Mutating a two-helix binder against a sigma-70 region 4 protein

The target is an RNA polymerase sigma-70 region 4 domain-containing protein from Carnobacteriaceae. In bacterial sigma factors, region 4 typically helps RNA polymerase recognize promoter DNA.

Target sequence: MHAGVDENYKLQPERVNVIKYQWLQEYKALKQEMDILKWRIIKMESELKRWHDPEDLGRVMLTEEGNASNLEKNIERDKAFLGEKERAMESMMNMIDRFDGLDNQILKMKYIDGMTLEIIASKLEYSNSYIYKKHAEIARIIKMLAD

The site on the target is built almost wholly from helices. Its greasy part includes Trp23, Tyr27, Leu30, Phe81, Met92, Met95, Leu145 and Ala146. Charged residues sit among them: Glu26 and Glu84 are acidic, while Arg77, Lys85, Arg87 and Arg98 are basic. A binder here has to cover oily surface and also satisfy charges of both signs.

The binder is a small protein of 86 residues, made mainly of two helices.

Starting binder: MSKLEEYKEKLKEFEEQKEILREEIKKLKKEIEELEKKADDSDDDDEYMQVQMALFKARLPAIRVKDAMFDAEEKIEEVKKAIEKS

The predicted pose of the binder on its target:
């Protein structure tokens, strides 16, 4: 089956447009990807330590094409990916932190903490209508900056 | 088409896709470097905010293209192993 593979390998134009208009939704996905990468790096580093364990001598003598060499390459690759994702999140947080007061709280509660606007309104003791209006104003500003 | 010919055609497709992704990464990397310089030189809050937004818009697609390129590299390795077994 070739059709699904082609879509998985190509970045579709509509996905790029979604990123431009709804980049805040990508924060949560990016955070989850970073958590997976961190876990994967820890697991691979633990496995690499077993290959260098003196009590496990049969595995220490592997060639550069062996499991240890491939593992080291994968660790370096994952760490580079993690760094790139961290820089993207830093750019987002720098932008959010230019908003202050209530606007900053709404952005963090919705997009970092994953709260619905209704829960945000309840926690901050505002009406749903008021928080909906504030969020819409913030979104318009962000959308103008994204264009 | 033989199994071997099928594998060789898949390999060619994945290599071509990888090269397209590599060129897109280069383009995005250059854009990001220019934006990083603007951010370092900026002393206006509104300009800084616009540059940081532009950085996020460029970095996220770059990450997605890199992810796709690594997926292609994995497929290339799988196909190469299948060819070696033929």
């Amino acid at each position: 089956m070739h059709a699904g593979v082609d879509e998985n390998y190509k970045l579709q134009p509509e996905r790029v447009n979604v990123i431009k208009y709804q980049w805040l939704q990508e924060y949560k996905a990016l955070k989850q990807e970073m958590d997976i990468l961190k876990w994967r790096i820890i697991k691979m580093e633990s496995e690499l330590k077993r290959w260098h364990d003196p009590e496990d001598l049969g595995r220490v003598m592997l060639t550069e094409e062996g499991n240890a060499s491939n593992l080291e390459k994968n660790i370096e690759r994952d760490k580079a990916f993690l760094g790139e994702k961290e820089r993207a999140m830093e750019s987002m947080m720098n932008m959010i932190d230019r908003f202050d007061g209530l606007d900053n709280q709404i952005l963090k509660m919705k997009y970092i903490d994953g709260m619905t606007l209704e829960i945000i309104a309840s926690k901050l003791e505002y009406s749903n209508s008021y928080i909906y209006k504030k969020h819409a104003e913030i979104a318009r500003i962000i959308k103008m900056l994204a264009d | 088409m033989s199994k071997l010919e099928e594998y060789k055609e898949k390999l060619k497709e994945f290599e071509e896709q990888k090269e397209i992704l590599r060129e897109e990464i280069k383009k995005l990397k250059k854009e990001i470097e220019e934006l990083e310089k603007k951010a370092d030189d900026s002393d206006d809050d509104d300009e800084y905010m616009q540059v940081q937004m532009a950085l996020f818009k460029a970095r996220l697609p770059a990450i997605r293209v890199k992810d796709a390129m690594f997926d292609a590299e994995e497929k290339i390795e799988e196909v190469k192993k299948a060819i070696e077994k033929s």

Both the structures and the outcomes below are computed, not measured. Each step applies one or two mutations to the reference, meaning the best design so far. A mutation is carried forward only when the prediction improves. For the starting binder, the model does not settle on a reliable placement against the target, so early contacts are often unknown.

Step 1. Do arginine 59 to lysine and phenylalanine 70 to tyrosine, made together, impair binding of this binder to the target? Result: Yes, binding is predicted to be impaired, and the reference stays as it is. Both positions lie on the binder's second helix. The first mutation keeps a positive charge but changes the shape of the side chain; the second keeps the aromatic ring and adds a polar hydroxyl. Neither the old nor the new side chains can be placed reliably, so the contacts offer no explanation.

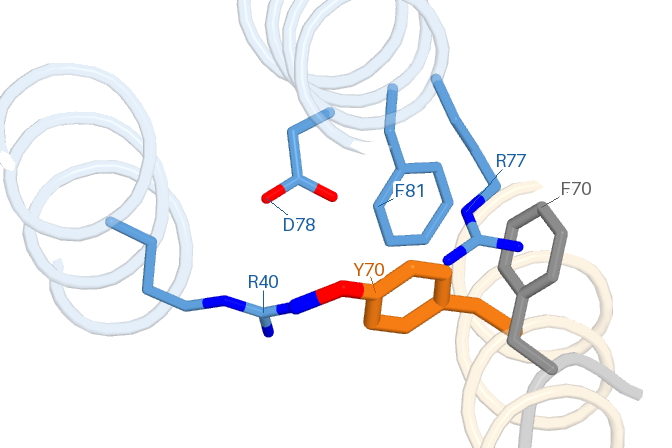
Phenylalanine 70 to tyrosine in the binder, with the old side chain in gray, the new one in orange and target residues Arg40, Arg77, Asp78 and Phe81 in blue. These views use one predicted model apiece and draw its polar contacts as dashes; the text counts only contacts that most of the models share.

Step 2. Had the binder carried lysine 10 to asparagine and lysine 66 to glutamate, would it have held onto the target more firmly? Result: No, about as firmly as before, by prediction, so neither mutation is kept. Position 10 is on the first helix, and its asparagine finds no lasting partner on the target. Position 66 is on the second helix, where the new glutamate rests against the target's Phe81 but also comes near its Glu84. Two negative charges repel, which may offset whatever the contact with Phe81 offers.

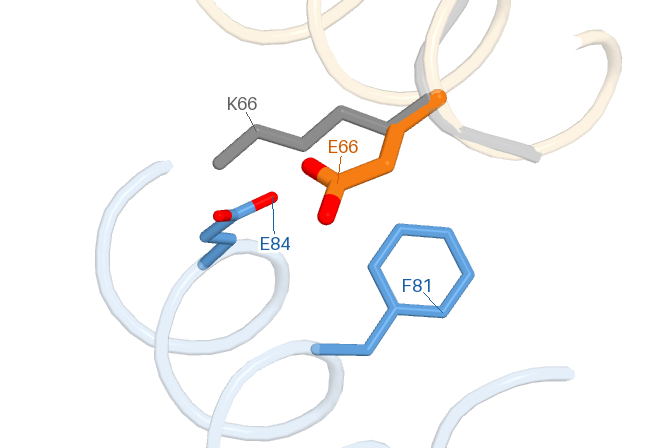
Lysine 66 to glutamate in the binder, shown beside target residues Phe81 and Glu84.

Step 3. Is binding to the target diminished in the variant with arginine 59 to lysine alone? Result: Yes, it is predicted to be diminished, and arginine 59 stays in the reference. This is one half of the pair from step 1, now on its own. Lysine is as positive as arginine but has a slimmer, simpler end group. The model still cannot place either side chain with assurance, so the reason remains open. What the step does show is that, in this background, the lysine is unfavorable even without tyrosine 70.

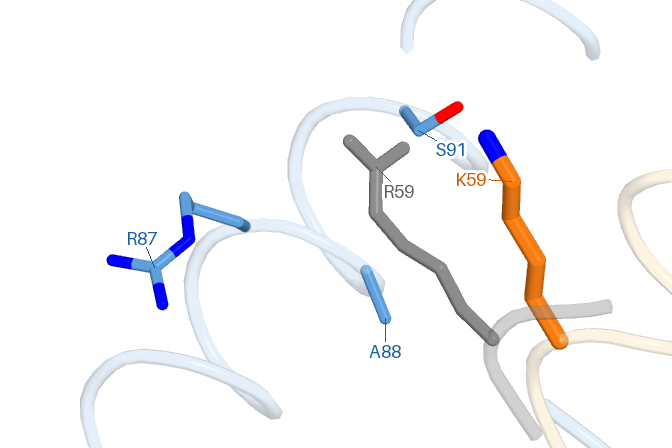
Arginine 59 to lysine in the binder, shown with target residues Arg87, Ala88 and Ser91.

Step 4. If glutamate 74 to aspartate were adopted, would it be worth keeping for binding purposes? Result: Yes, predicted binding improves with it, and aspartate 74 joins the reference. The position lies toward the far end of the second helix. Both residues are acidic, but aspartate is shorter. In the new model it forms a salt bridge with the target's Arg77, an attraction between opposite charges. The shorter acid may suit this spot, though the old glutamate has no dependable placement to compare it with.

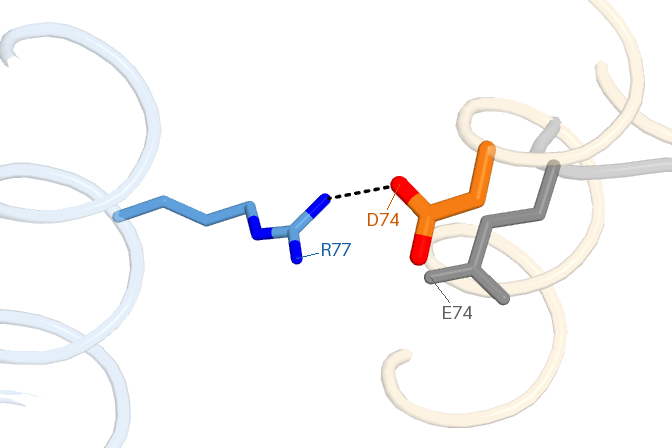
Glutamate 74 to aspartate in the binder, shown with target residue Arg77.

Step 5. Which direction does the affinity for the target move with glutamine 52 to leucine and arginine 64 to tyrosine? Result: Downward, and steeply, according to the prediction; the reference is unchanged. Both positions are on the second helix. In the reference, glutamine 52 lies against the target's Asn94, while arginine 64 pairs with the target's Glu33, despite having the like-charged Lys85 nearby. The variant has no reliable placement. Tyrosine carries no positive charge to pair with Glu33, which may contribute, but the two mutations cannot be separated here.

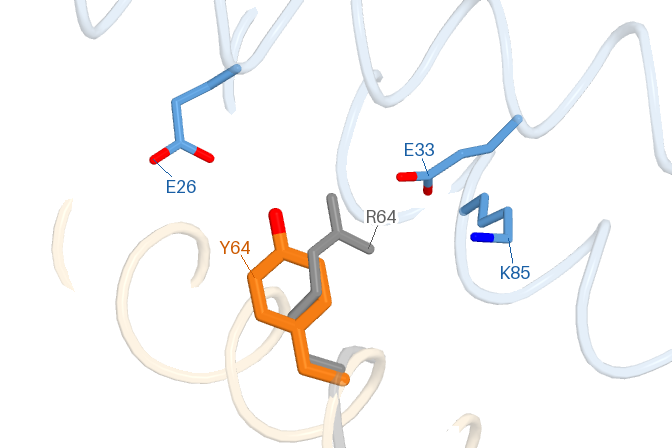
Arginine 64 to tyrosine in the binder, with the variant laid onto the earlier design's pose, near target residues Glu26, Glu33 and Lys85.

Step 6. Say we engineer arginine 59 to lysine and phenylalanine 70 to tyrosine into the binder again, this time alongside aspartate 74. Gain, loss, or no real change in binding? Result: Gain, by prediction, and both mutations enter the reference. Arginine 59 had touched the target's Arg87 and Ala88 and hydrogen-bonded to Ser91; lysine 59 has no steady contact in this model. Tyrosine 70 keeps the neighbors phenylalanine had, Arg77 and Phe81. The whole binder shifts: methionine 49 and glutamine 52 now meet the target's Met95, and methionine 53 meets Phe99, while contacts with Arg98 and Leu145 are lost. The contacts do not fully explain the gain, but the same pair looked unfavorable in step 1, so the background evidently matters.

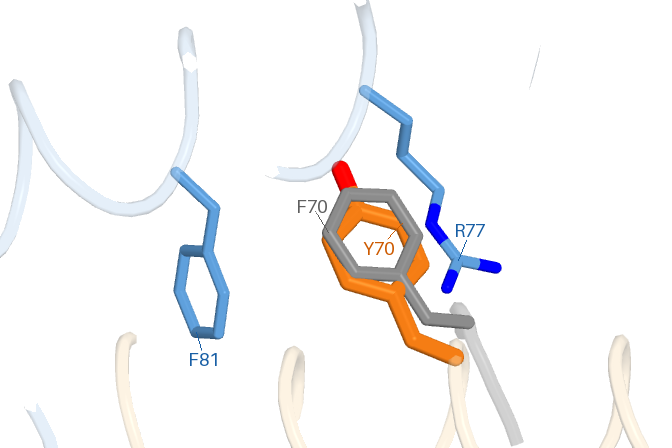
Phenylalanine 70 to tyrosine in the binder, shown with target residues Arg77 and Phe81.

Step 7. Do phenylalanine 56 to leucine and arginine 64 to glutamine impair binding of this binder to the target? Result: Yes, binding is predicted to be badly impaired, and neither is kept. In the reference, phenylalanine 56 sits against the target's Trp23 and Met92, and arginine 64 forms salt bridges with the target's Glu26 and Glu33. Leucine is still greasy but has no aromatic ring, and glutamine is polar but uncharged. Losing the ring, the charge or both may be responsible; the variant's placement is too uncertain to tell.

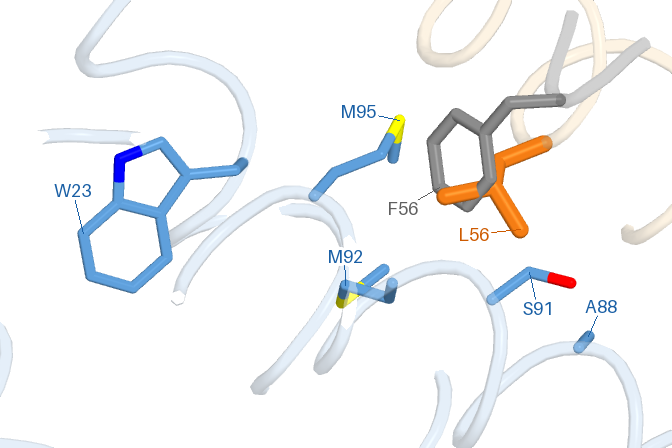
Phenylalanine 56 to leucine in the binder, shown with target residues Trp23, Ala88, Ser91, Met92 and Met95.

Step 8. Had the binder carried aspartate 67 to histidine, would it have held onto the target more firmly? Result: No, far less firmly, by prediction, so aspartate 67 remains. This second-helix residue rests on the target's Phe81 and forms a salt bridge with its Lys85, although the target's Glu33, also negative, is close by. Histidine is bulkier and lacks the negative charge, so it cannot replace that salt bridge. This probably accounts for part of the loss, but the variant itself has no reliable placement.

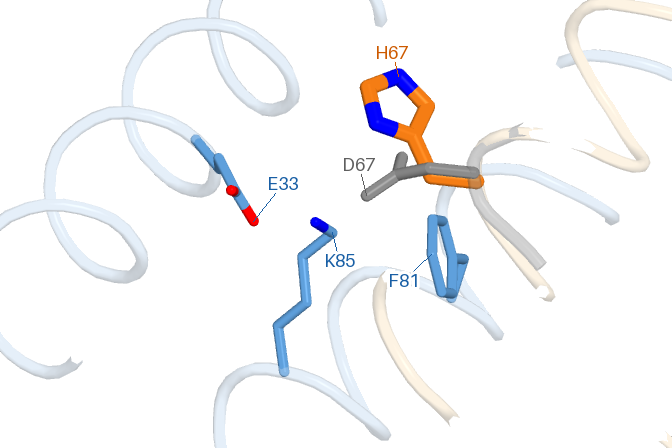
Aspartate 67 to histidine in the binder, with the variant laid onto the earlier design's pose, near target residues Glu33, Phe81 and Lys85.

Step 9. Is binding to the target diminished in the variant with aspartate 45 to asparagine? Result: No; it is predicted to be enhanced, and asparagine 45 joins the reference. This position is near the start of the second helix. The aspartate had no lasting contact, whereas the asparagine hydrogen-bonds to the target's Arg98 and lies against it. The binder also shifts, bringing tyrosine 48 onto the target's Asn94 and Arg98 and methionine 49 onto Leu145. In exchange, methionine 53 leaves Phe99 and aspartate 67 loses its salt bridge with Lys85. The new contacts around Arg98 are the likeliest source of the gain.

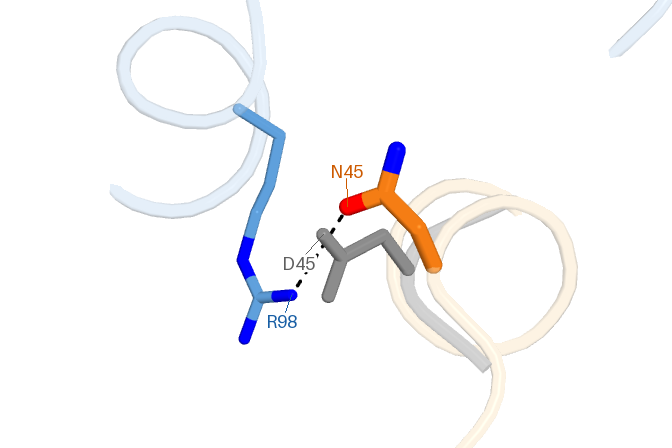
Aspartate 45 to asparagine in the binder, with the old binder laid onto the new pose, shown with target residue Arg98.

Step 10. If leucine 55 to histidine were adopted, would it be worth keeping for binding purposes? Result: No, predicted binding declines sharply with it, and leucine 55 stays. Neither residue does more than graze the target's Ser91, so direct contact cannot explain the drop. The changes lie elsewhere: asparagine 45, tyrosine 48 and glutamine 52 lose contacts with the target's Arg98 and Asn94, while aspartates 67 and 74 gain salt bridges with its Lys85 and Arg40. Histidine is more polar than leucine, which may disturb the binder's own packing.

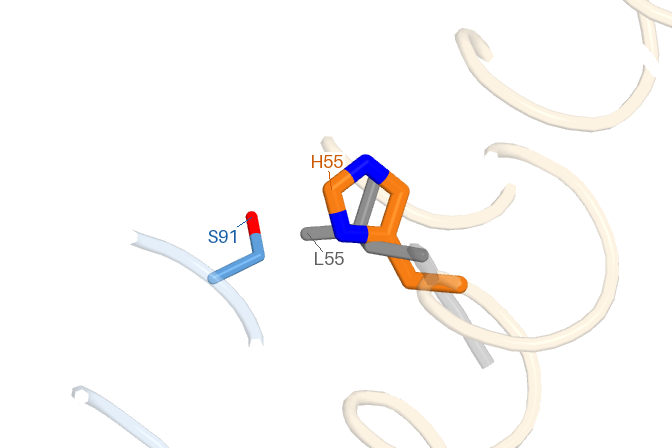
Leucine 55 to histidine in the binder, shown with target residue Ser91.

Step 11. Which direction does the affinity for the target move with aspartate 67 to proline? Result: Downward, again by a large margin in the prediction, and the reference is unchanged. Proline 67 still touches the target's Phe81, just as the aspartate did. However, the binder moves, and asparagine 45 and tyrosine 48 lose their contacts with Arg98 and Asn94 respectively. Proline tends to disrupt a helix when placed within it, which could explain why a mutation here is felt so far away.

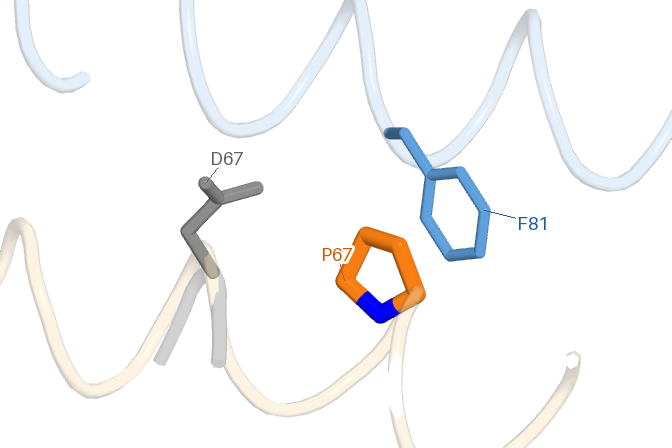
Aspartate 67 to proline in the binder, with the old binder laid onto the new pose, shown with target residue Phe81.

Step 12. Say we engineer phenylalanine 14 to tryptophan and glutamine 52 to arginine into the binder. Gain, loss, or no real change in binding? Result: Loss, and a large one, by prediction; neither is kept. Phenylalanine 14, on the first helix, has no steady contact with the target. Glutamine 52 lies against the target's Ser91, Asn94 and Met95. Arginine is longer and charged, so it may fit poorly in that neighborhood, but the tryptophan could also contribute. The variant's placement is unreliable.

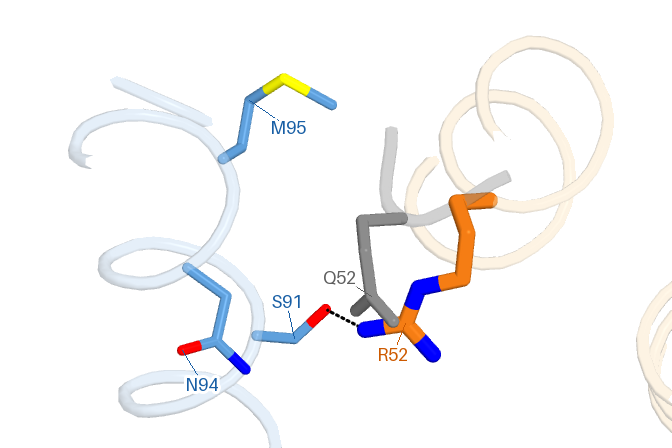
Glutamine 52 to arginine in the binder, shown with target residues Ser91, Asn94 and Met95.

Step 13. Does glutamine 50 to lysine impair binding of this binder to the target? Result: No, it is predicted to improve binding, and lysine 50 joins the reference. Before and after, the side chain at this second-helix position lies against the target's Leu145. Elsewhere, leucine 60 gains a contact with the target's Leu30, and glutamate 73 gives up a salt bridge with Arg77. These small exchanges do not clearly account for the improvement.

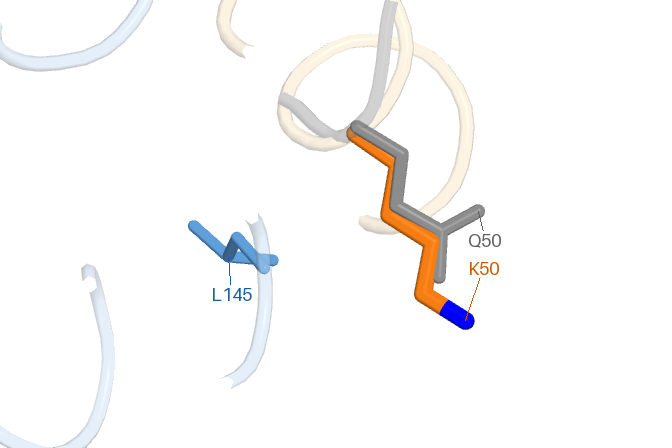
Glutamine 50 to lysine in the binder, shown with target residue Leu145.

Step 14. Had the binder carried lysine 57 to arginine, would it have held onto the target more firmly? Result: No, less firmly, by prediction, so lysine 57 stays. Its side chain hydrogen-bonds to the backbone of the target's Ala146 and lies against that residue. Arginine keeps the charge but only grazes Ala146, perhaps because its broader end group fits less well. Methionine 53 also loses its contact with the target's Met92, while glutamate 73 regains its salt bridge with Arg77.

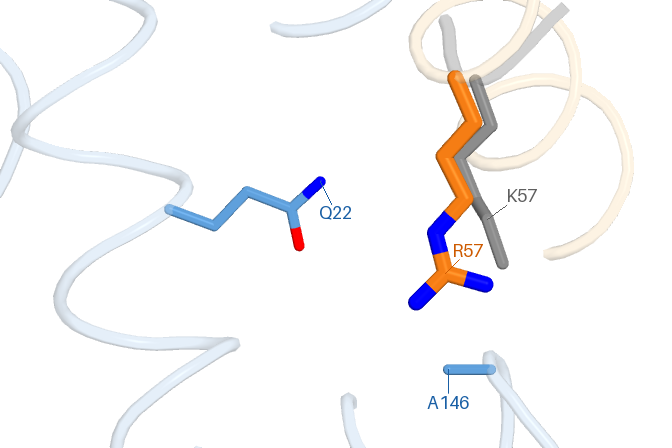
Lysine 57 to arginine in the binder, shown with target residues Gln22 and Ala146.

Step 15. Is binding to the target diminished in the variant with glutamate 15 to glutamine? Result: No, it is predicted to be essentially undiminished, but with no gain the mutation is not adopted. Position 15 is on the first helix, and neither residue has a steady contact with the target. Removing a negative charge here seems to matter little, as one might expect for a side chain away from the interface.

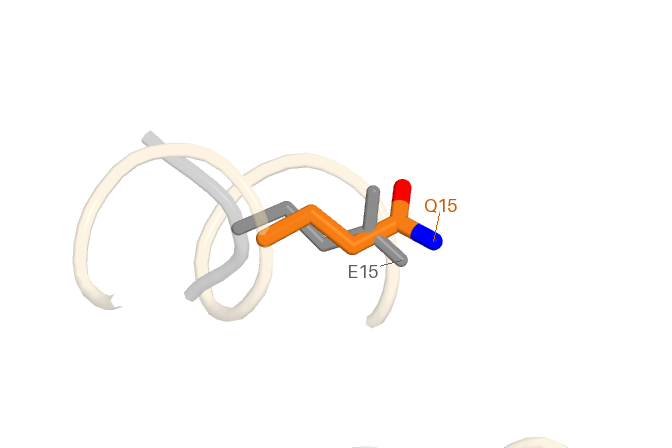
Glutamate 15 to glutamine in the binder, where no target residue is close enough to be drawn.

Step 16. If methionine 53 to phenylalanine and lysine 59 to glutamate were adopted, would they be worth keeping for binding purposes? Result: No, predicted binding falls sharply with them, and both are left out. Phenylalanine 53 still covers much greasy surface: it keeps the target's Trp23, Leu145 and Ala146, gains Met95 and Ile142, and loses Met92. At position 59, the reference lysine now hydrogen-bonds to the target's Ser91 and to the backbone of Arg87, and it touches Ala88. Glutamate keeps only the bond to Ser91. That loss may matter, but this pair alone cannot assign the blame.

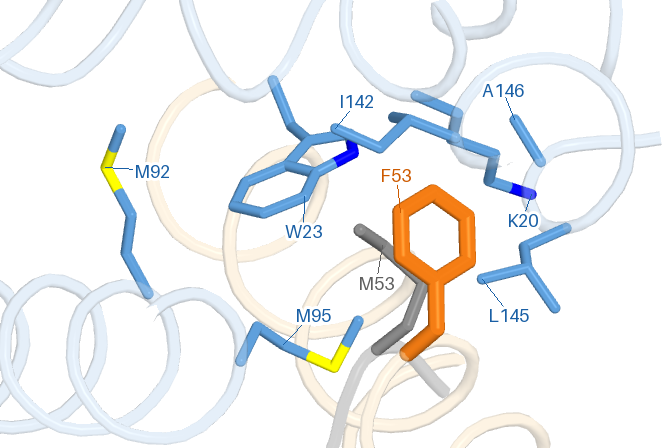
Methionine 53 to phenylalanine in the binder, shown with target residues Lys20, Trp23, Met92, Met95, Ile142, Leu145 and Ala146.

Step 17. Which direction does the affinity for the target move with lysine 66 to methionine and alanine 72 to valine? Result: Upward, by prediction, and both mutations enter the reference. Lysine 66 had lain against the target's Phe81 and Glu84, with a salt bridge to the latter. Methionine gives up that charge pairing but covers Ala80 as well as Phe81 and Glu84, and its greasy side chain may suit this patch. Valine 72 has no steady contact, yet its share in the gain cannot be excluded. Lysine 57 loses its hydrogen bond to Ala146 here, so that bond does not appear indispensable.

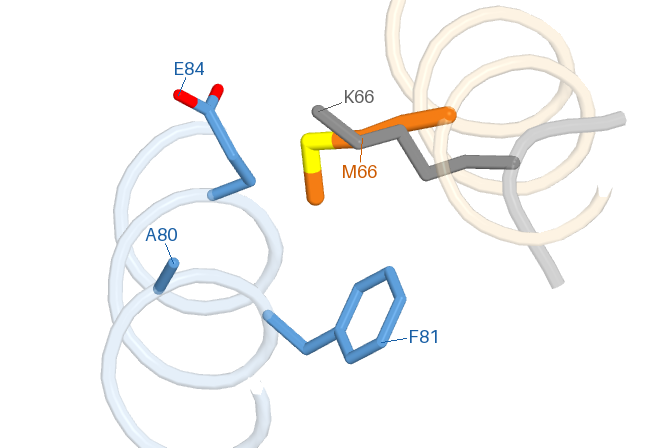
Lysine 66 to methionine in the binder, shown with target residues Ala80, Phe81 and Glu84.

Step 18. Say we engineer lysine 59 to glutamate into the binder by itself. Gain, loss, or no real change in binding? Result: Loss, again a large one in the prediction, and lysine 59 stays. The lysine touches the target's Arg87 and Ala88 and hydrogen-bonds to Ser91 and to the backbone of Arg87. With glutamate, the binder shifts and all of these contacts go. A new salt bridge with the target's Lys43 apparently does not make up for them. This step shows that glutamate 59 is unfavorable without any help from phenylalanine 53.

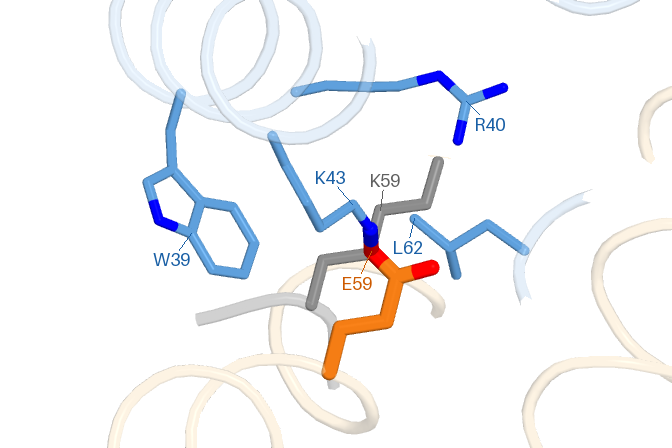
Lysine 59 to glutamate in the binder, with the old binder laid onto the new pose, near target residues Trp39, Arg40, Lys43 and Leu62.

The best design overall is therefore the reference left after step 17. It carries asparagine 45, lysine 50, lysine 59, methionine 66, tyrosine 70, valine 72 and aspartate 74. It is predicted to bind far better than the starting binder, and the model now places it at the site with confidence.

Final binder: MSKLEEYKEKLKEFEEQKEILREEIKKLKKEIEELEKKADDSDDNDEYMKVQMALFKAKLPAIRVMDAMYDVEDKIEEVKKAIEKS

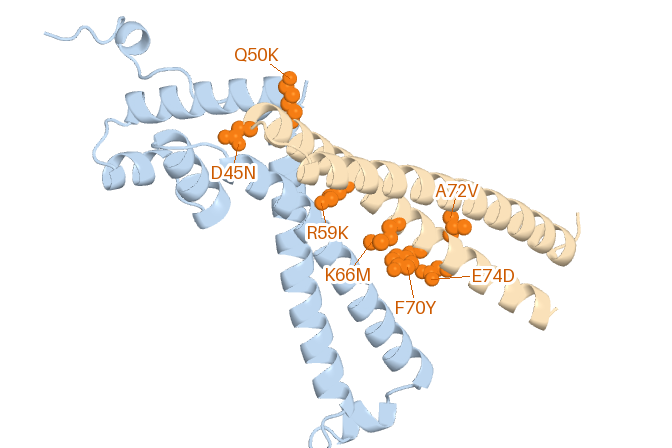
The whole final complex, with the target in pale blue, the binder in pale orange and the side chains that differ from the start as orange spheres.

What does this target want from a binder? The predictions favor one helix, the binder's second, that carries the interface along its length. Its middle needs greasy side chains: methionines 49 and 53, phenylalanine 56 and leucine 60 cover the target's oily surface from Leu30 and Trp23 to Met95 and Leu145. Farther along, methionine 66 and tyrosine 70 cover Phe81, though each arrived with a partner mutation.

Polar and charged groups work best at particular points around that core. Asparagine 45 suits Arg98, and aspartate 74 suits the basic pair Lys73 and Arg77. Lysine 59 serves the stretch from Arg87 to Ser91 in the final design, although it looked unfavorable in the starting background. Lysine 50 also helps, for reasons the contacts leave unclear.

The predictions advise against glutamate at 59, histidine or proline at 67, and histidine at 55. Arginine at 57 is a milder setback. Glutamine 52, phenylalanine 56 and arginine 64 are best left alone, with some doubt, since they were changed only in pairs. On the first helix, glutamate 15 to glutamine makes little difference. The wider lesson is to retest a mutation when its surroundings change: lysine 59 and tyrosine 70 together went from a predicted loss to a predicted gain.